Substitutions in an antibody Fv against a YdhG-like protein

The starting design was an antibody Fv modelled against a YdhG-like domain-containing protein from Alphaproteobacteria. All structures and all changes in binding were computed, not measured.

Starting design: VH: QVQLVQSGAEVKKPGASVKVSCKAFGYTFLFYAIHWVRQAPGQGLEWVGWIIGNSGETNYAQKFQGRVTMTRDTSISTAYMELSRLRSDDTAVYYCARLGYGEIARDIWGQGTMVTVSS VL: DIQMTQSPSSVSASVGDRVTIACRASESIHDNLNWYQQRPGKAPQLLIYAADLLKSGVPSRFSGSGSGTDFTLTINSLQPEDFATYYCQQNLDEPLTFGGGTKLEIK

Target: MDFATAEQIGAMIEEIVAAAAPSAKGRAMYGGRVFEMEAGNPKTLFAGFFVYDGHASLEFSHGARFEDPAGHLEGKGKHRRHVKLRTAEDVEAKDVAGFMAQAVRLATEPA

Predicted starting complex, target first:
Amino acid sequence: MDFATAEQIGAMIEEIVAAAAPSAKGRAMYGGRVFEMEAGNPKTLFAGFFVYDGHASLEFSHGARFEDPAGHLEGKGKHRRHVKLRTAEDVEAKDVAGFMAQAVRLATEPA
Amino acid sequence: QVQLVQSGAEVKKPGASVKVSCKAFGYTFLFYAIHWVRQAPGQGLEWVGWIIGNSGETNYAQKFQGRVTMTRDTSISTAYMELSRLRSDDTAVYYCARLGYGEIARDIWGQGTMVTVSS
Amino acid sequence: DIQMTQSPSSVSASVGDRVTIACRASESIHDNLNWYQQRPGKAPQLLIYAADLLKSGVPSRFSGSGSGTDFTLTINSLQPEDFATYYCQQNLDEPLTFGGGTKLEIK
């Protein structure tokens, strides 16, 4: 994927996070961005955005608990799921806003 | 094919500086961080810090703050780590690595650069 | 800083054995735990990420488990090429920190 597309997708993700969780904070990690429900508290990390040569990946810490009727989530871990994004249109087509709302809801639930 | 190739071994005296290079092949350097990890002889692994290919943003472990400088040259897909005011306990193999986080972990390690600090 | 305590520091075992290596974090790291293998004279190689996910190409005899503070690497049916030092590493928070290592020696 080209750099301009990766930056466009990243900006769309930042806007979606800001809308879903206005108090959440992004920071740099592993060459990508991770989002914490409480700034400076790594235990509240709920999502991360990483760019690779062929696609970007949006990682969800609790994605295994998501409703995903269209089957957009990938991954085999006990907790984590991700969605692969190759174009800006994928952000809407793969329901990133819907997944982010679920991520925020789960991150704000009592343990 | 994807790889990281580091500069050769260095022998330095205490008080000197060393600059190790790490050239990336086969992937888009701008998208990733390059991490630096060192290993003293017979010891475990110690994280030094990272630099982001695109922005040049850095983060250093507190232990190295003030002595380490990480830079990059995006035109040749190369990251650098410079460690100053060397002392004997800086003797180690220094690795550069592209470390992954998410479900698609694509860790790539350089071959390592031995830095020996001796009087 | 998040401290990682790894045990045992060394283990001797025979080919075909099942070996278990433990790693404990000083505070909860959820599933932010990697396992690395380091053969003598070589760079570390990622085996397992997110506590229980095998990196592509890693033999299925390797498995990881755990969440929170207590994690385990298991090698089923140990092979001669598994002689190496194994490190756990947390990637929840910076500085990234590694366990002290477990040297696996094959009898």

Binder residues carry H: for the heavy chain or L: for the light, and target residues have no prefix. Numbering is sequential along each chain and follows no antibody scheme.

The Fv closed around target Y30, with H:H35, H:L99, H:Y101, L:N91 and L:L96 against it and L:Q89 supplying a hydrogen bond. On one side, CDR-H1 covered F3, V51 and Y52 and hydrogen-bonded to D53. On the other, CDR-L1 met H62, H79 and R80, while CDR-L3 rested on P42. CDR-H3 reached both Y52 and R80, leaving H:E103 near the like-charged E59.

Variant 1. With L:H30F + L:D31E + L:L92F, predicted binding was essentially unaffected. L:F30 gave up the histidine's contacts with H62 and H79, and L:E31 kept H79 but lost the salt bridge to R80. L:F92 extended from P42 to K43, while L:E27 lost its salt bridge to that lysine. The added packing may have offset these losses. The starting design remained the running best.

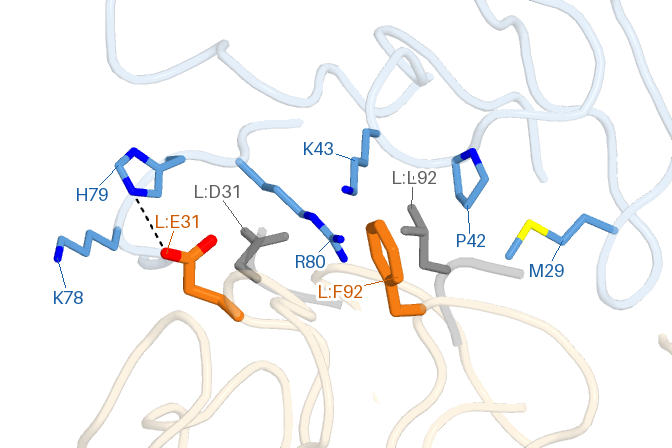
L:L92F and L:D31E near P42, K43, H79 and R80, with old side chains gray, new ones orange and target residues blue. These views use one predicted model apiece and draw its polar contacts as dashes; the discussion ignores those that don't recur across predictions.

Variant 2. Put simply, H:I52N + H:I104E + L:L92F was predicted to stick about as before. In CDR-H3, H:I104 had touched only Y52, whereas glutamate added hydrogen bonds to H55, S57 and H82 and a salt bridge to K84, all natural partners for a carboxylate. H:N52 in CDR-H2 traded G31 for A28, and L:F92 again reached K43. H:T28 lost its hydrogen bonds to D53, possibly cancelling the gains, and nothing was kept.

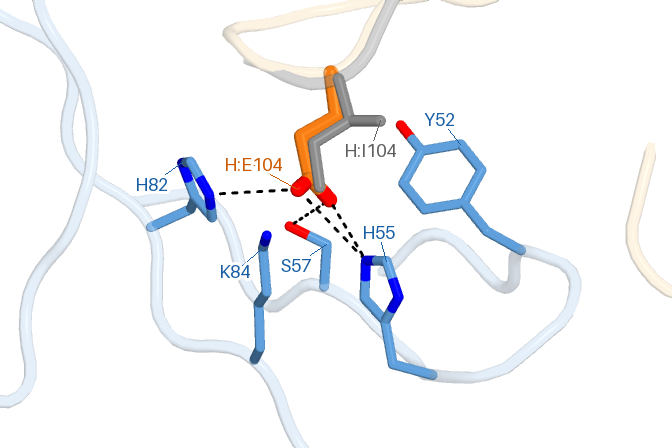
H:I104E among Y52, H55, S57, H82 and K84.

Variant 3. The computed binding verdict on H:N54D + H:Y101R + H:I104L: worsened. Originally H:N54 lay against F3, H:Y101 against Y30 and F50, and H:I104 against Y52. The variant could not be placed reliably, so its contacts were unknown. Putting charges beside aromatic surfaces was a plausible cost.

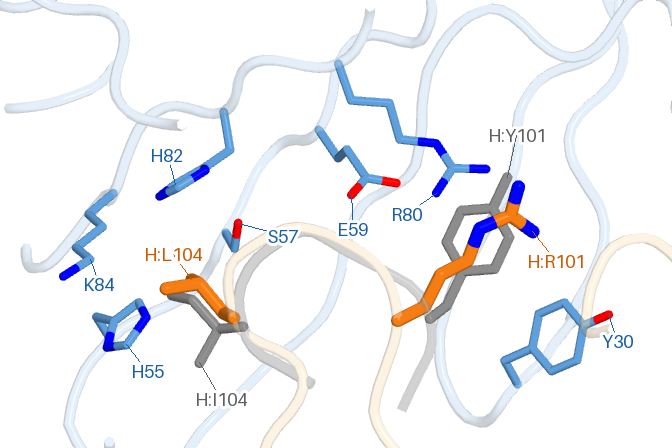
H:Y101R and H:I104L with Y30, H55, E59, R80 and H82.

Variant 4. Engineered into the running best, H:F31L + H:Y32F + H:I104E roughly preserved modelled binding. The smaller H:L31 lost Y52, H:F32 gained V51 but lacked the hydroxyl for bonding to the D53 backbone, and H:T28 also let go of D53. In apparent compensation, H:R98 formed a salt bridge with D53, and H:E104 engaged H55 and K84. The set was not carried forward.

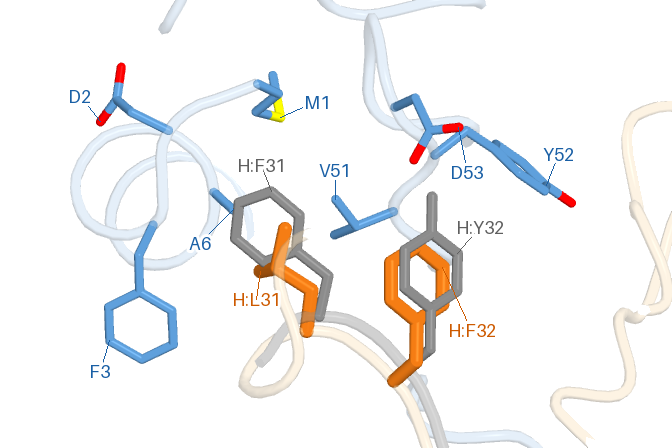
H:F31L and H:Y32F beside F3, V51, Y52 and D53.

Variant 5. After H:I104E + L:D31E + L:N91D, expected affinity was about level with the running best. H:E104 again paired with K84, while L:E31 lost the R80 salt bridge and L:D91 stayed against Y30. The design seemed to have exchanged one charge pair for another, and the running best stood.

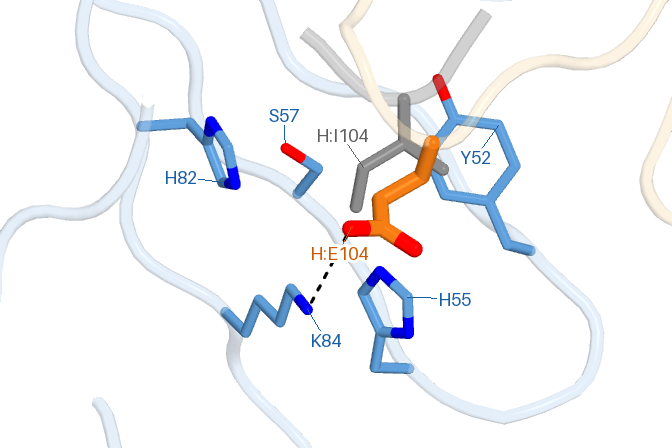
H:I104E shown with Y52, H55 and K84.

Variant 6. With H:L99W + H:I104Y + L:L96Q, predicted binding suffered badly. Both leucines had lined the pocket for Y30, and the isoleucine had touched Y52. No dependable complex emerged. A bulky tryptophan and a polar glutamine may have spoiled the pocket, though the new tyrosine could also have contributed.

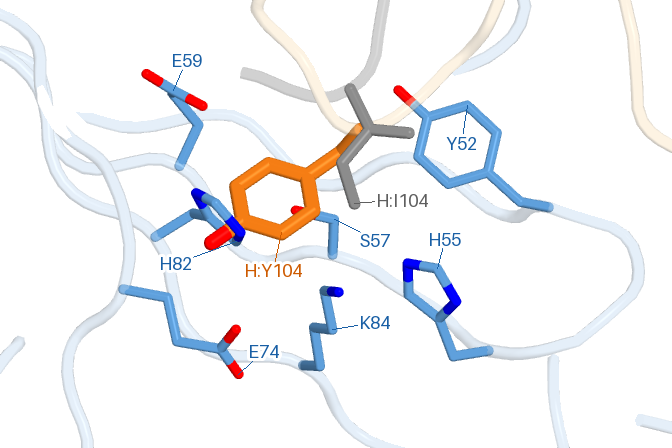
H:I104Y overlaid on the earlier design's pose, near Y52, H55, H82 and K84.

Variant 7. H:A33H + L:D31E + L:Q89M was predicted to make the binder stick far less tightly. H:A33 had grazed Y30 and G31, L:Q89 had hydrogen-bonded to Y30, and L:D31 had paired with R80. The new arrangement was uncertain. Since L:D31E had been tolerated in other combinations, crowding by histidine or loss of the glutamine's hydrogen bond seemed the likelier cause.

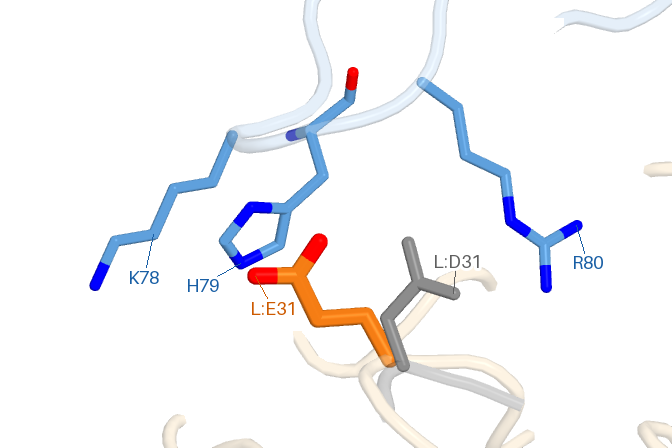
L:D31E superimposed on the earlier design's pose, beside K78, H79 and R80.

Variant 8. Built into the running best, H:Y101K + L:D31Y + L:D52W greatly loosened modelled binding. The set removed the ring lying on Y30 and F50, the acid paired with R80, and a CDR-L2 acid at the fringe of K78. No trustworthy geometry was obtained, but losing aromatic packing and negative charge beside a basic loop could both have hurt.

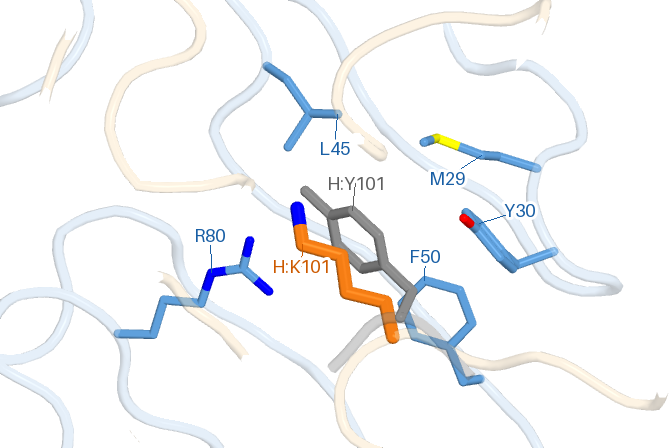
H:Y101K laid onto the earlier design's pose, with M29, Y30, L45 and F50.

Variant 9. After H:Y32M + H:Y101H + L:N91I, the binder showed a large loss in predicted affinity. H:Y32 had held Y52 and the D53 backbone, and the other two positions had flanked Y30. New contacts could not be assigned with confidence. Methionine cannot reproduce the tyrosine's hydrogen bond, and the smaller, more polar histidine may have covered Y30 and F50 poorly.

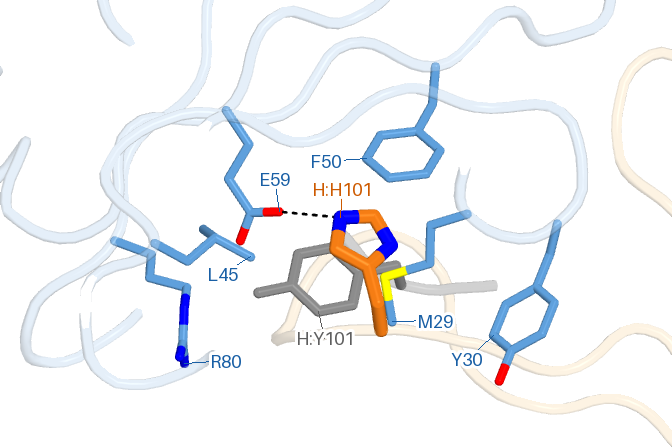
H:Y101H near M29, Y30, F50 and R80.

Variant 10. In the case of H:Y32L + H:E103R + L:L92S, computed binding fell sharply. The original residues had contacted Y52 and D53, R80 and H82, and P42, respectively, and the variant had no reliable placement. Arginine might have relieved the repulsion from E59, but it would also have brought positive charge near R80, while the other substitutions shrank side chains used in packing.

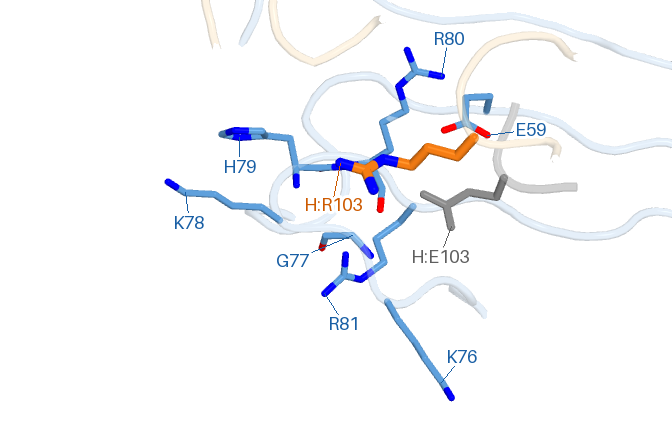
H:E103R overlaid on the earlier design's pose, with E59, K76, K78 and R80.

Variant 11. In short, H:Y101L + L:N91S + L:L96F was expected to stick much less tightly. All three original side chains had touched Y30, so reshaping them together probably disrupted its pocket. The resulting complex was too uncertain to confirm this.

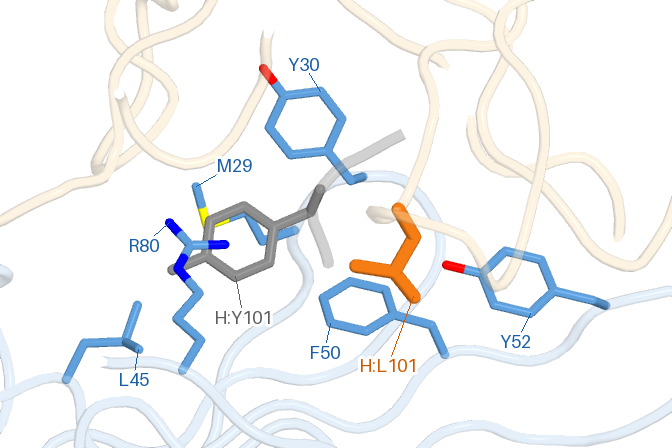
H:Y101L set on the earlier design's pose, beside M29, Y30, F50 and Y52.

Variant 12. Engineered into the running best, H:I104E + L:L92F + L:E94L tightened predicted binding. H:E104 kept Y52 and hydrogen-bonded to H55 and H82, and L:F92 covered P42 and K43, although L:E27 lost K43 and L:H30 lost H62. L:L94, like the glutamate before it, only skimmed the target. Elsewhere, H:L30, H:A33 and H:W50 gained packing against F3, Y30 and M29. The first two substitutions had brought no gain alongside H:I52N, so the benefit seemed to depend on the combination. All three were carried into the new running best.

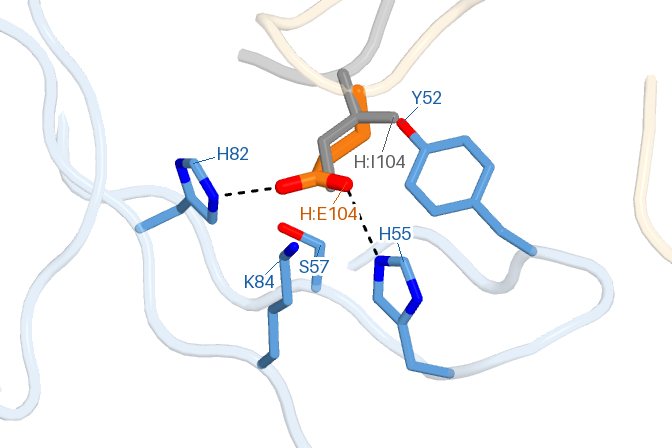
H:I104E alongside Y52, H55 and H82.

Variant 13. After H:E103G + H:A105P + L:D31E, modelled affinity dropped below that of the running best. There, H:E103 had touched G75 and H82 and bonded to the backbone of K76 and G77, whereas glycine offered only a backbone hydrogen bond to E59. H:P105 made no lasting contact, and L:E31 exchanged R80 for H79. Neighbouring H:E104 lost its Y52 packing and its bonds to H55 and H82, suggesting that glycine and proline had altered the loop's shape.

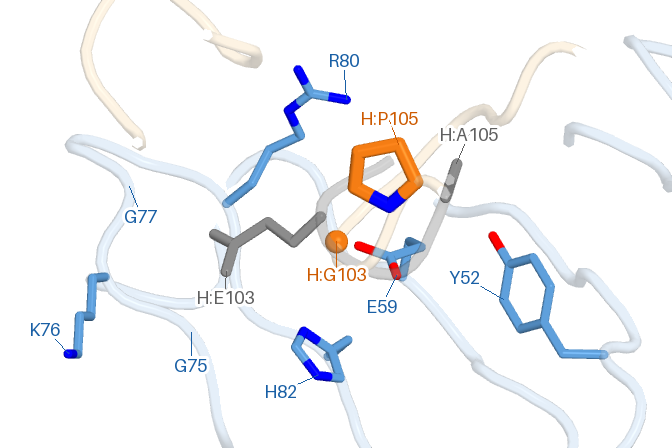
H:E103G and H:A105P with Y52, E59, G75, K76, G77 and H82.

Variant 14. With H:F31L + H:E103G + L:N32D, predicted binding suffered. H:L31 retained F3 and V51 but lost M1, Y52 and D53, and H:G103 again gave up the glutamate's side-chain contacts. H:T28 released D53 as H:Y32 gained bonds nearby. L:D32 turned a hydrogen bond with R80 into a salt bridge, apparently too little to repay the trimming of the heavy chain.

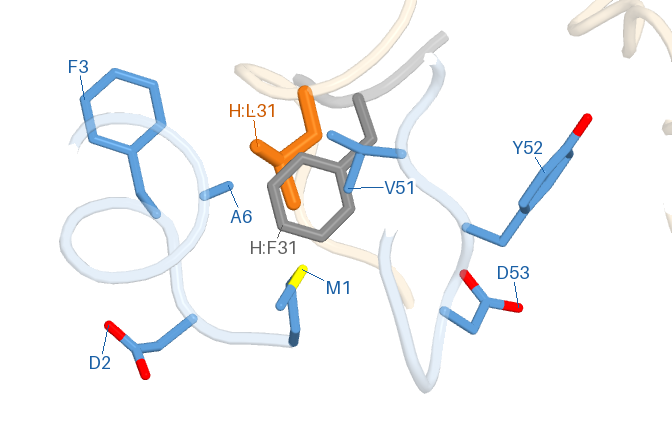
H:F31L near M1, F3, V51, Y52 and D53.

Variant 15. Put simply, L:H30F + L:N32D + L:A51V was predicted to make the binder stick more tightly. L:H30 had no stable contact in the running best, but phenylalanine spread across S61, H62, H79 and R80, which it had not done in variant 1. L:D32 formed a salt bridge to R80 as L:D31 lost its own, and L:V51 only brushed K78. The ring and the adjacent charge pair may have worked together, outweighing the lost bond from H:E104 to H82. This became the running best.

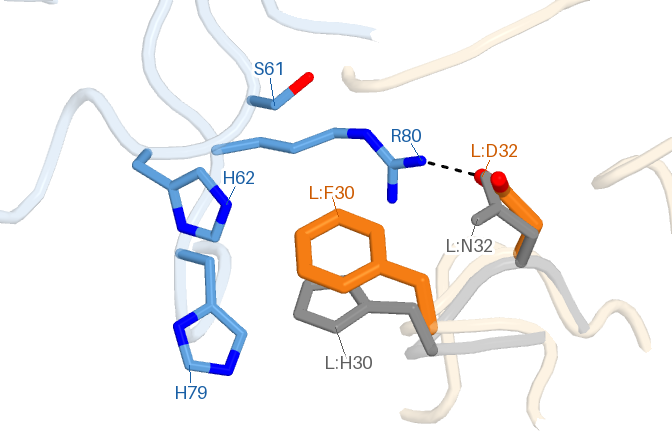
L:H30F and L:N32D beside S61, H62, H79 and R80.

Variant 16. The computed binding verdict on H:I52N + H:R106E + L:D31E: improved. Where H:I52 had made only glancing contact, the asparagine amide hydrogen-bonded to the backbone of Y30 and G31. The longer L:E31 bonded to the H79 backbone and restored a salt bridge to R80, unlike its earlier placements, perhaps because its CDR-L1 neighbours had changed. Neither residue at H:106 held the target, so contacts did not explain any contribution there. All three substitutions were kept.

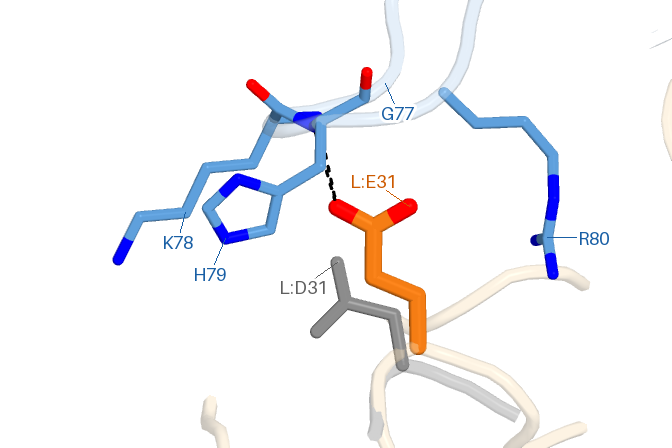
L:D31E with G77, K78, H79 and R80.

Variant 17. Introduced into the running best, H:A33W + L:Q89Y + L:L94W greatly loosened predicted binding. H:W33 stretched from A28 to G31 where alanine had touched only Y30, L:W94 left the edge of R27 for Y30, and L:Y89 lost the glutamine's faint contact with Y30. Meanwhile H:F31 lost Y52 and D53, and H:W50 lost M29. The added bulk probably displaced established contacts, and the set was dropped.

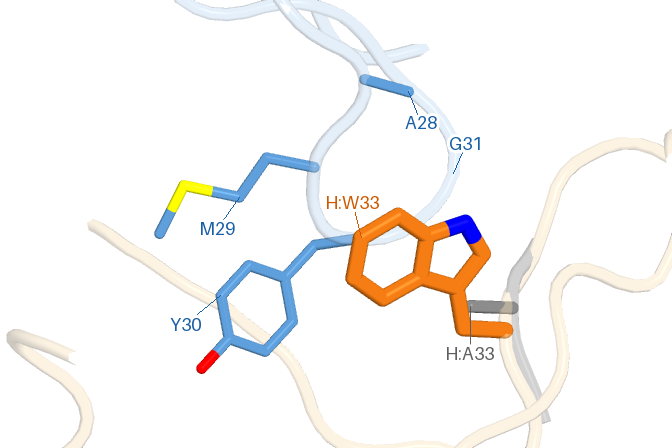
H:A33W beside A28, M29, Y30 and G31.

The overall best was variant 16, with predicted binding far better than that of the start. It carried H:I52N + H:I104E + H:R106E + L:H30F + L:D31E + L:N32D + L:A51V + L:L92F + L:E94L.

Final design: VH: QVQLVQSGAEVKKPGASVKVSCKAFGYTFLFYAIHWVRQAPGQGLEWVGWINGNSGETNYAQKFQGRVTMTRDTSISTAYMELSRLRSDDTAVYYCARLGYGEEAEDIWGQGTMVTVSS VL: DIQMTQSPSSVSASVGDRVTIACRASESIFEDLNWYQQRPGKAPQLLIYAVDLLKSGVPSRFSGSGSGTDFTLTINSLQPEDFATYYCQQNFDLPLTFGGGTKLEIK

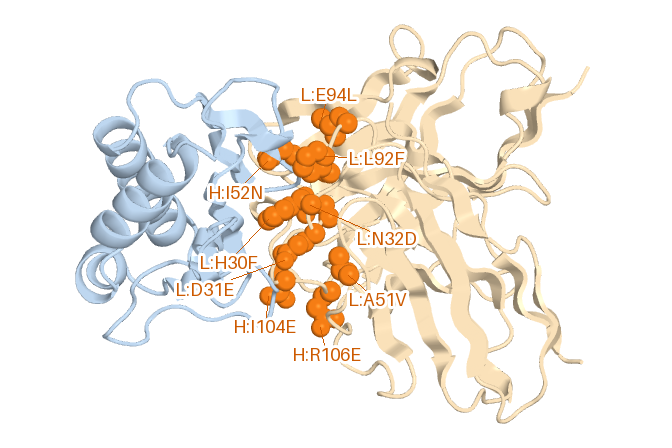
The whole final complex, with the target pale blue, the binder pale orange and side chains that differ from the start as orange spheres.

Because substitutions came in groups, the preferences at single positions remained inferences. The predictions favored a close-fitting pocket for Y30, built from aromatic H:Y101, H:W50 and H:H35, aliphatic H:L99 and L:L96, a small H:A33 and a hydrogen-bonding L:N91, with an amide at H:52 for the nearby backbone. They favored rings at H:31 and H:32 over the patch around F3 and Y52, at L:30 against H62 and H79, and at L:92 over P42 and K43. Acids suited the basic side of the site, with L:E31 and L:D32 at R80 and H:E103 near H82. Glutamate also fitted at H:104, though its polar contacts varied and only its Y52 packing remained at the end.

The predictions disfavored every set that replaced H:Y101 or H:E103 or crowded Y30 with larger rings. Several retained substitutions first appeared in sets that changed little, so they were favored in combination with suitable partners and could not be assumed to help alone.